# Mutating a minibinder against a bacterial PIN-family toxin

The target was a putative PIN-family toxin component of a bacterial toxin-antitoxin system. Its binding site combined a hydrophobic patch of helix and strand with neighbouring loops rich in charged residues. All structures and binding effects here were computed, not measured.

Target sequence: MKVIIDTNVLLSAAWKDKTPEEVVLWILSQDDWEWVVSEDILTEYREVIHREKFGLDSEILDRWETIIRELTTLIDINIDIEFPRDKRDAKFLACALISQADYFITGDKDFSEAKKIINTTVISVSAFKNLVIQK

Starting binder, 69 residues: DEEELIEEFNEWVDYFTAQASTYNDISWDVALALLLFMMLEFEEEFGDEEAYAEMEERYEEFEELRAQQ

Structure prediction before any mutation:
Amino acid sequence: MKVIIDTNVLLSAAWKDKTPEEVVLWILSQDDWEWVVSEDILTEYREVIHREKFGLDSEILDRWETIIRELTTLIDINIDIEFPRDKRDAKFLACALISQADYFITGDKDFSEAKKIINTTVISVSAFKNLVIQK
Amino acid sequence: DEEELIEEFNEWVDYFTAQASTYNDISWDVALALLLFMMLEFEEEFGDEEAYAEMEERYEEFEELRAQQ
């Protein structure tokens, strides 16, 4: 199983919000699940978690920096599409399609129900816990 | 706001349409996925059935271009 994780879910997990942290740590604990990333996604992850306004503790930042560097599966995004605006979601969708990801995990405010985009299920972090982890 | 998201969607459709002659299968899949994602965000946030149907029409017209290549 392959998952793409939205940056806001990672940030919430780094803040130790219960459900986002449980979901991300559960994925990392599963031998048959991969947290898939691209270079552009890693760049966004690092930029966002280090923003001063979020005030994350340096020990927490060091842990999550190690996690995203060492425990993710990096894939190569080789498409020739220029986006006329900086569309944040485009990098996640490109990664999901090229990796054939099973899930794209988003924040709870984004969608009330899981949505299918081609072969990828877009699902909230709470719905992933309730429907995939806790079955 | 609703009008801004509709304008953004139409800009993406126009941009992809102009570049579509250069797209391989992966680029087509990514372009279609982005448009689908924007439509689903629109439906979730606003729920305007008439505007959604218009977006769906534009999406289908763009998708049909793939078969002509």

The binder's first helix lay along the target loop from E82 to K87. Its second helix ran from target I79 and I98, past L93 and F104, to F111. Each step was made on the best design so far and compared with it.

## Step 1: F16I/A33F/E44Y

Binder F16 rested on target F83 and A33 on target L97, while E44 touched target F111 and hydrogen-bonded to S112. Once these mutations were made, the binder was predicted to grip more loosely, and they were dropped. The variant could not be placed reliably on the target. Crowding by F33 was a possible cause, though none of the mutations was isolated.

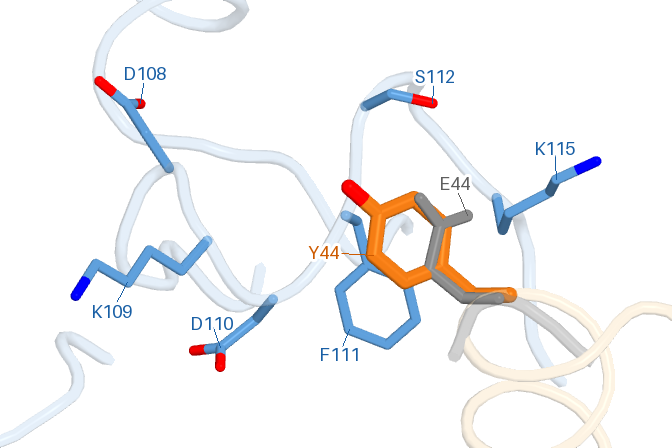
E44Y near target D110, F111 and S112, with the old side chain gray, the new one orange and target residues blue. Only one of the repeated predictions is pictured each time, with dashes for its possible hydrogen bonds; the discussion ignores those that don't recur across predictions.

## Step 2: S27E/E44Y

Binder S27 touched target I81, and E44 met target F111 and S112. Predicted affinity stayed about the same, so the starting design was retained. E27 reached target I79 and hydrogen-bonded to the backbone of D80, while Y44 lay against target D110 and F111. These gains may have offset the lost hydrogen bonds to S112.

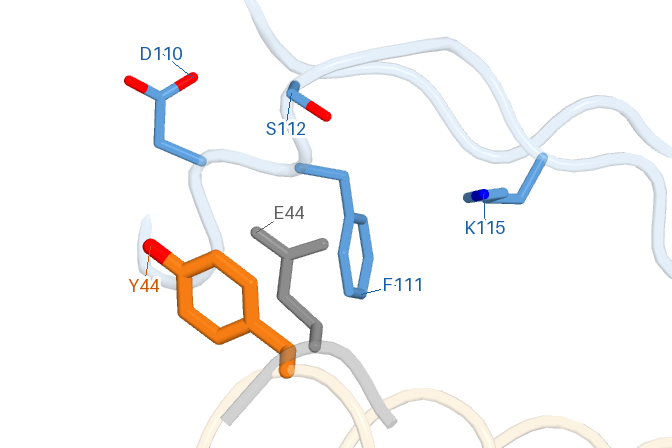
E44Y beside target D110, F111, S112 and K115.

## Step 3: F37M

Binder F37 sat in a pocket formed by target D89, L93, F104, F111, I117 and V122. The variant was predicted to bind far more weakly and was discarded. No dependable binding mode emerged. Methionine is hydrophobic but slender and flexible, so the pocket probably needed a broad, rigid ring.

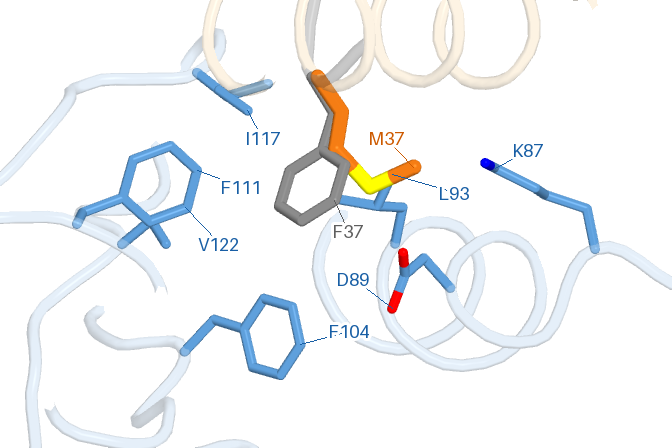
F37M laid onto the earlier pose, among target L93, F104, I117 and V122.

## Step 4: F37V/E44D

Binder F37 filled that same pocket, and E44 hydrogen-bonded to target S112. The pair decreased predicted affinity and was not kept. The binder's placement was again uncertain. Valine probably left the pocket underfilled, although the shorter reach of D44 could also have contributed.

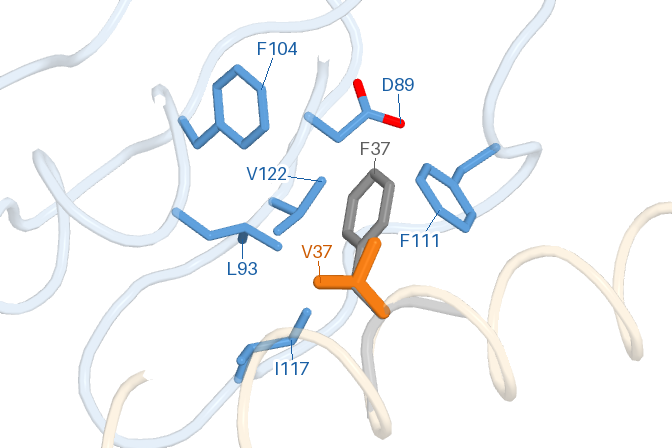
F37V laid onto the earlier pose, facing target L93, F104 and I117.

## Step 5: I26R/L40I

Binder I26 touched target I79 and I98, and L40 touched target F111, K115 and I117. Modelled binding was compromised, and the starting design stood. The binder shifted: R26 hydrogen-bonded to the backbone of target D76 and I77, I40 had no stable partner, and binder E11 lost its salt bridge to target R85. The new polar bonds apparently did not repay the loss of hydrophobic contact at both positions.

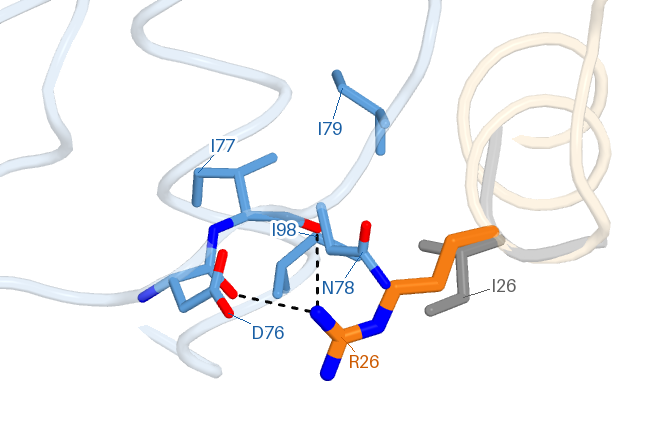
I26R with the old binder laid onto the new pose, near target D76, I77, I79 and I98.

## Step 6: E8I/V30R

Binder E8 only grazed target R85 and K87, whereas V30 nestled among target I79, I81, A94 and L97. The computed verdict was strongly destabilizing for binding, and both were dropped. No trustworthy complex was obtained. Burying a long, charged arginine in that hydrophobic hollow was the likelier problem, but E8I also removed an acid near basic residues.

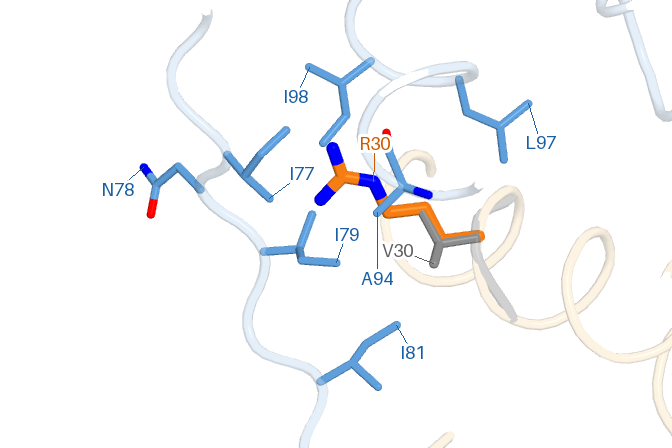
V30R laid onto the earlier pose, among target I79, I81, A94 and L97.

## Step 7: Y15F/L34V

Binder Y15 lay against target E82 and P84 and hydrogen-bonded to the E82 backbone. Binder L34 touched target F83, K87 and A90. With both mutations, the binder was expected to grip more tightly, and this became the best design so far.

F15 gave up the hydrogen bond but added contact with target F83, while V34 kept only target A90. Binder V30 also reached F83, and F16 reached target I81. The smaller side chains may have let the helices settle around F83, though their separate effects were unknown.

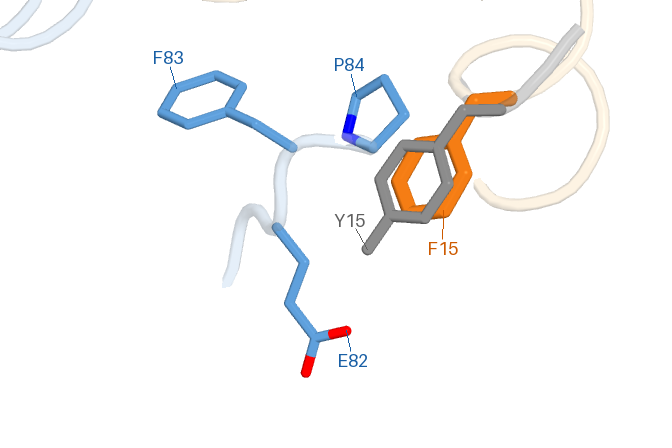
Y15F beside target E82, F83 and P84.

## Step 8: W12K/F16Y/Y23I

Binder W12 covered target F83, P84, R85 and K87. Binder F16 touched target I81 and F83, and Y23 touched I81. Predicted affinity fell sharply, so none was carried forward. The variant found no convincing position. K12 would have brought positive charge to an already basic loop, a plausible penalty that could not be separated from the other mutations.

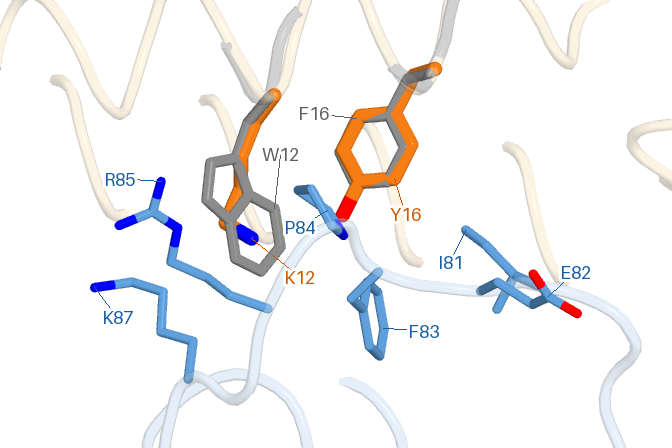
W12K and F16Y laid onto the earlier pose, along target I81, F83, R85 and K87.

## Step 9: W12D/S27E/E44Y

Binder W12 covered the target's F83–K87 loop, S27 skimmed target D80 and I81, and E44 met target F111 and S112. Against the best design so far, the variant was predicted to bind more tightly, and it took over.

D12 kept contact with target P84 and formed salt bridges with R85 and K87. E27 and Y44 hydrogen-bonded to the backbones of target D80 and D110, respectively. Since S27E/E44Y had been neutral in step 2, charge pairing by D12 was an attractive explanation, but that comparison involved a different parent design.

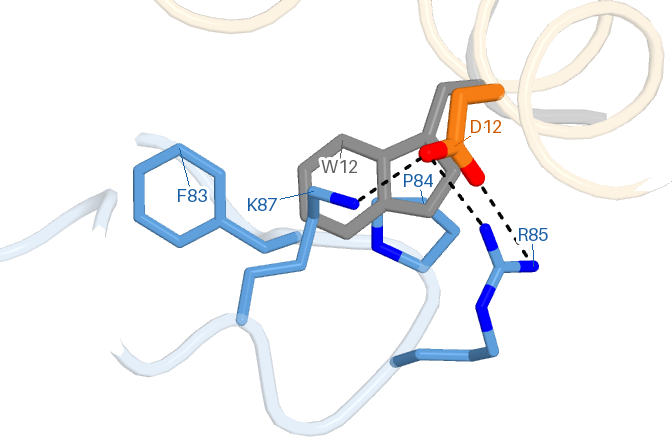
W12D beside target F83, P84, R85 and K87.

## Step 10: I26Y

Binder I26 bridged target I79 and I98. The mutation decreased computed affinity and was set aside. Y26 kept I98 but lost I79, suggesting that a compact, branched side chain fitted between these isoleucines better than a large ring.

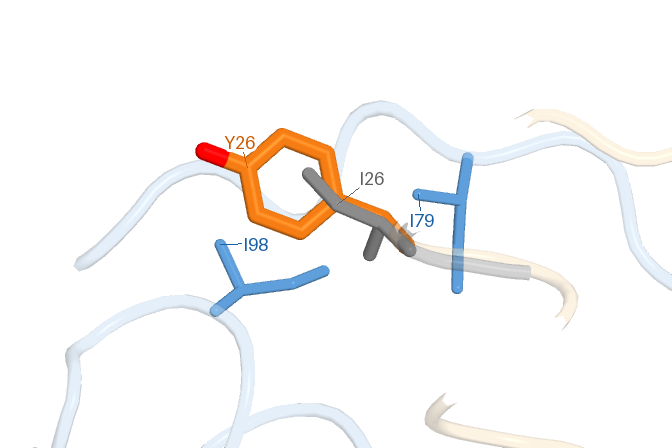
I26Y beside target I79 and I98.

## Step 11: E27G/A33S

Binder E27 touched target I79 and hydrogen-bonded to the D80 backbone. Binder A33 sat at the edge of target L93, L97, I117 and I118. Modelled binding was severely compromised, and neither mutation was kept.

G27 lost both interactions and merely brushed target I81, while S33 met target L93. Glycine tends to destabilize helices, and serine put a hydroxyl against a hydrophobic surface. Either could have outweighed the contacts gained elsewhere.

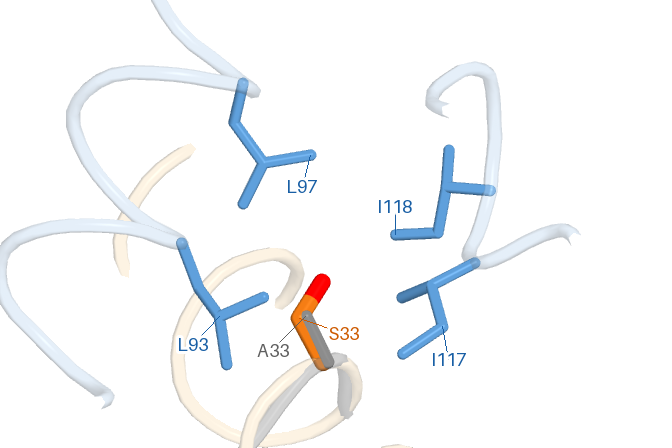
A33S near target L93, L97, I117 and I118.

## Step 12: M38Q

Binder M38 made only glancing contact with target R85 and K87. The computed verdict was neutral, and methionine stayed. Q38 was just as peripheral, which probably explained why an uncharged replacement of similar size mattered so little.

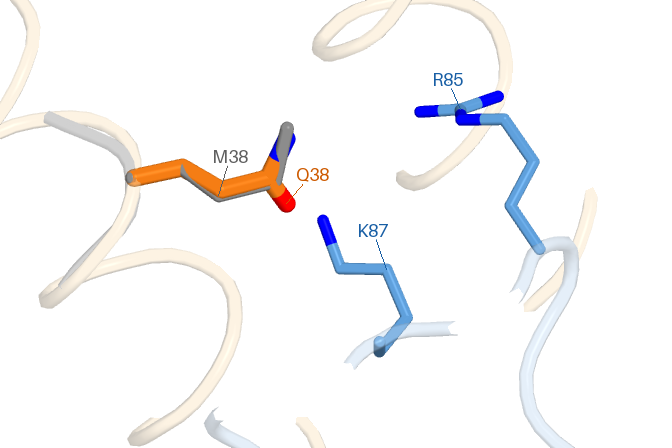
M38Q near target R85 and K87.

## Step 13: L32V/M38R/E43R

All three binder residues were marginal: L32 near target I118, M38 near target R85 and K87, and E43 near target K115. Once mutated, the binder was predicted to grip far more loosely, and the variant was dropped.

V32 remained marginal, R38 formed a salt bridge with target D89, and R43 had no lasting contact. These contacts did not explain so large a loss. Added positive charge near the target's basic residues was one possibility.

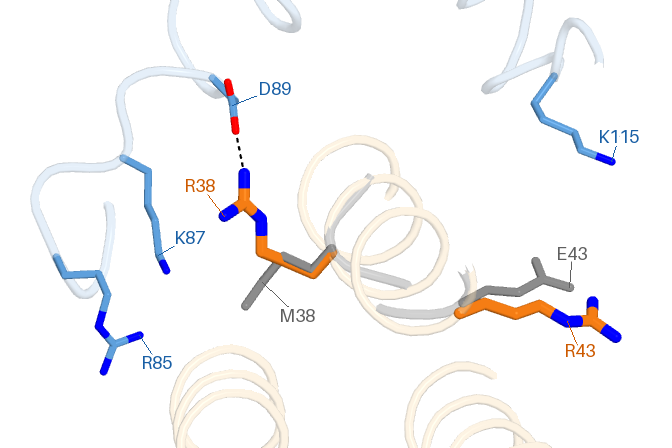
M38R and E43R near target R85, K87, D89 and K115.

## Step 14: D12E/F15Y

Binder D12 touched target P84 and paired with R85 and K87, while F15 lay against target E82, F83 and P84. Predicted affinity dropped steeply, so the step 9 design remained.

E12 kept P84 but made neither salt bridge. Y15 regained its hydrogen bond to the target E82 backbone and lost F83. Negative charge alone was evidently not enough at position 12, where reach may have mattered, but restoring the tyrosine could have shared the blame.

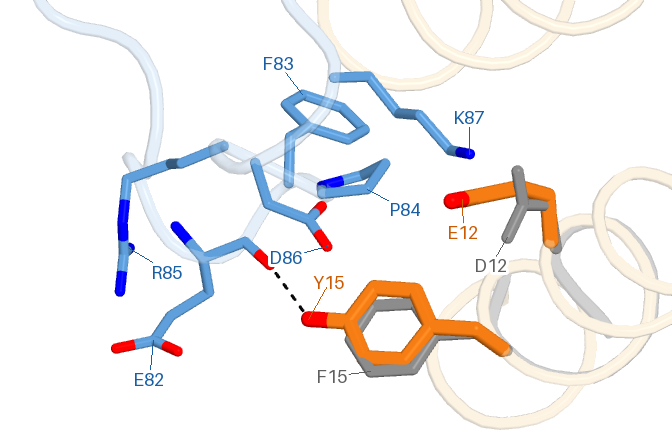
D12E and F15Y along target E82, F83, P84, R85 and K87.

## Step 15: D12F/F37Y

Binder D12 formed salt bridges with target R85 and K87, and F37 contacted target D89, L93, F104 and I117. The variant was predicted to bind more tightly and became the best design so far.

F12 spread across target F83, P84, R85 and K87, much as tryptophan had, while binder E8 took up a salt bridge with K87. Y37 kept the pocket contacts and added target V122. The pair may have combined broader packing with retained charge pairing, though neither mutation was tested alone.

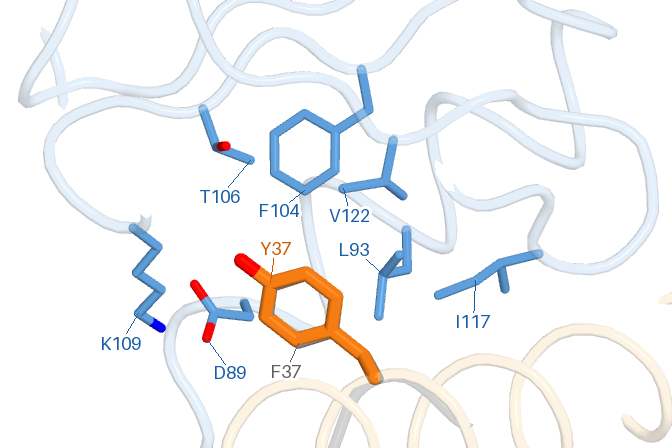
F37Y among target D89, L93, F104, I117 and V122.

## Step 16: F12Y/E41A

Binder F12 covered the target's F83–K87 loop. Binder E41 formed salt bridges with target K87 and K109, despite lying near the like-charged D89. The pair greatly decreased predicted affinity and was discarded.

Y12 kept most of the ring's contacts and hydrogen-bonded to the target R85 backbone, whereas A41 scarcely reached target F111. Losing the E41 salt bridges seemed the likelier cause, though a cost from the added hydroxyl could not be excluded.

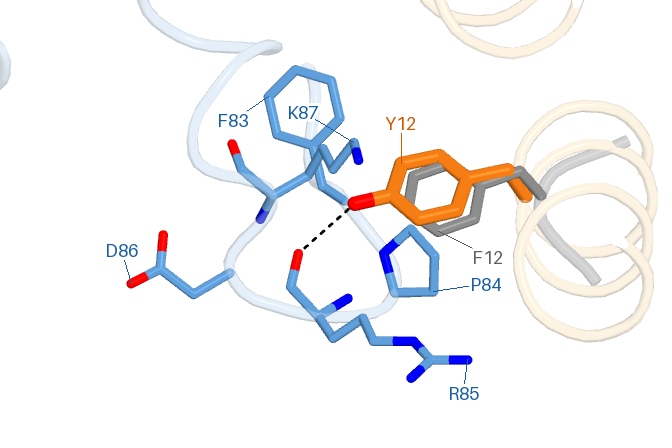
F12Y beside target F83, P84, R85 and K87.

## Step 17: V30L

Binder V30 occupied the hollow lined by target I79, I81, A94 and L97. Modelled binding improved, and the mutation was kept. L30 preserved those contacts and reached target L93, although binder E27 lost its hydrogen bond to target D80. Leucine probably filled the hollow more fully without the charge that arginine had brought.

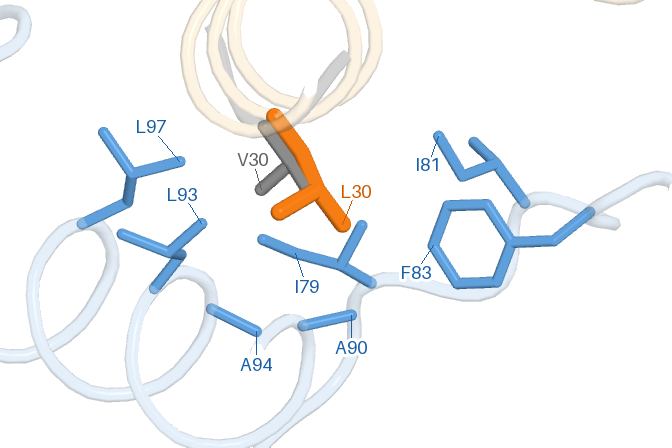
V30L among target I79, I81, L93, A94 and L97.

## The final design

The best design overall came from step 17 and carried W12F/Y15F/S27E/V30L/L34V/F37Y/E44Y relative to the start. It was predicted to bind far better than the starting binder, with a confidently modelled interface.

Final sequence: DEEELIEEFNEFVDFFTAQASTYNDIEWDLALAVLLYMMLEFEYEFGDEEAYAEMEERYEEFEELRAQQ

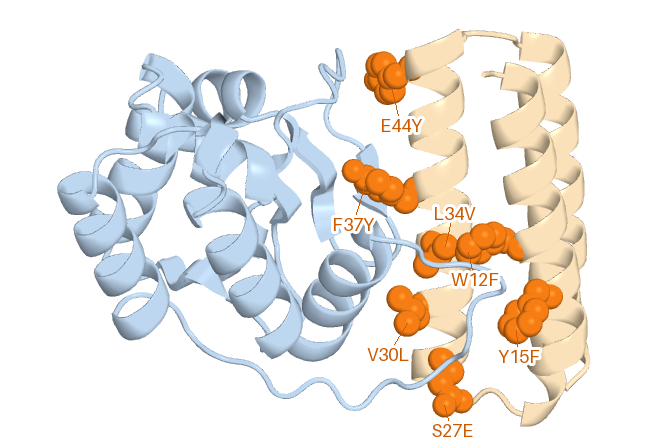
The whole final complex, with the target pale blue, the binder pale orange and side chains differing from the start as orange spheres.

## What this target wants from a binder

The predictions favored a hydrophobic face on the binder's second helix: isoleucine at 26 between target I79 and I98, leucine at 30 against target I81, L93 and L97, and an aromatic ring at 37 beside target F104 and I117. Single mutations supported each of these choices.

Evidence for the rest came from combined mutations. It favored phenylalanines at binder positions 12 and 15 around target F83 and P84, with aspartate a workable alternative at 12, and valine at 34. At the rim, the favored design placed binder E8, E11 and E41 against target K87, R85 and K109.

The predictions argued against a non-aromatic residue at 37 or tyrosine at 26. Less directly, they disfavored arginine in the hydrophobic patch, added positive charge near the basic loops, glycine within the second helix and removal of E41. A new hydrogen bond or salt bridge did not by itself signal better predicted binding, especially when existing packing or charge pairs were lost.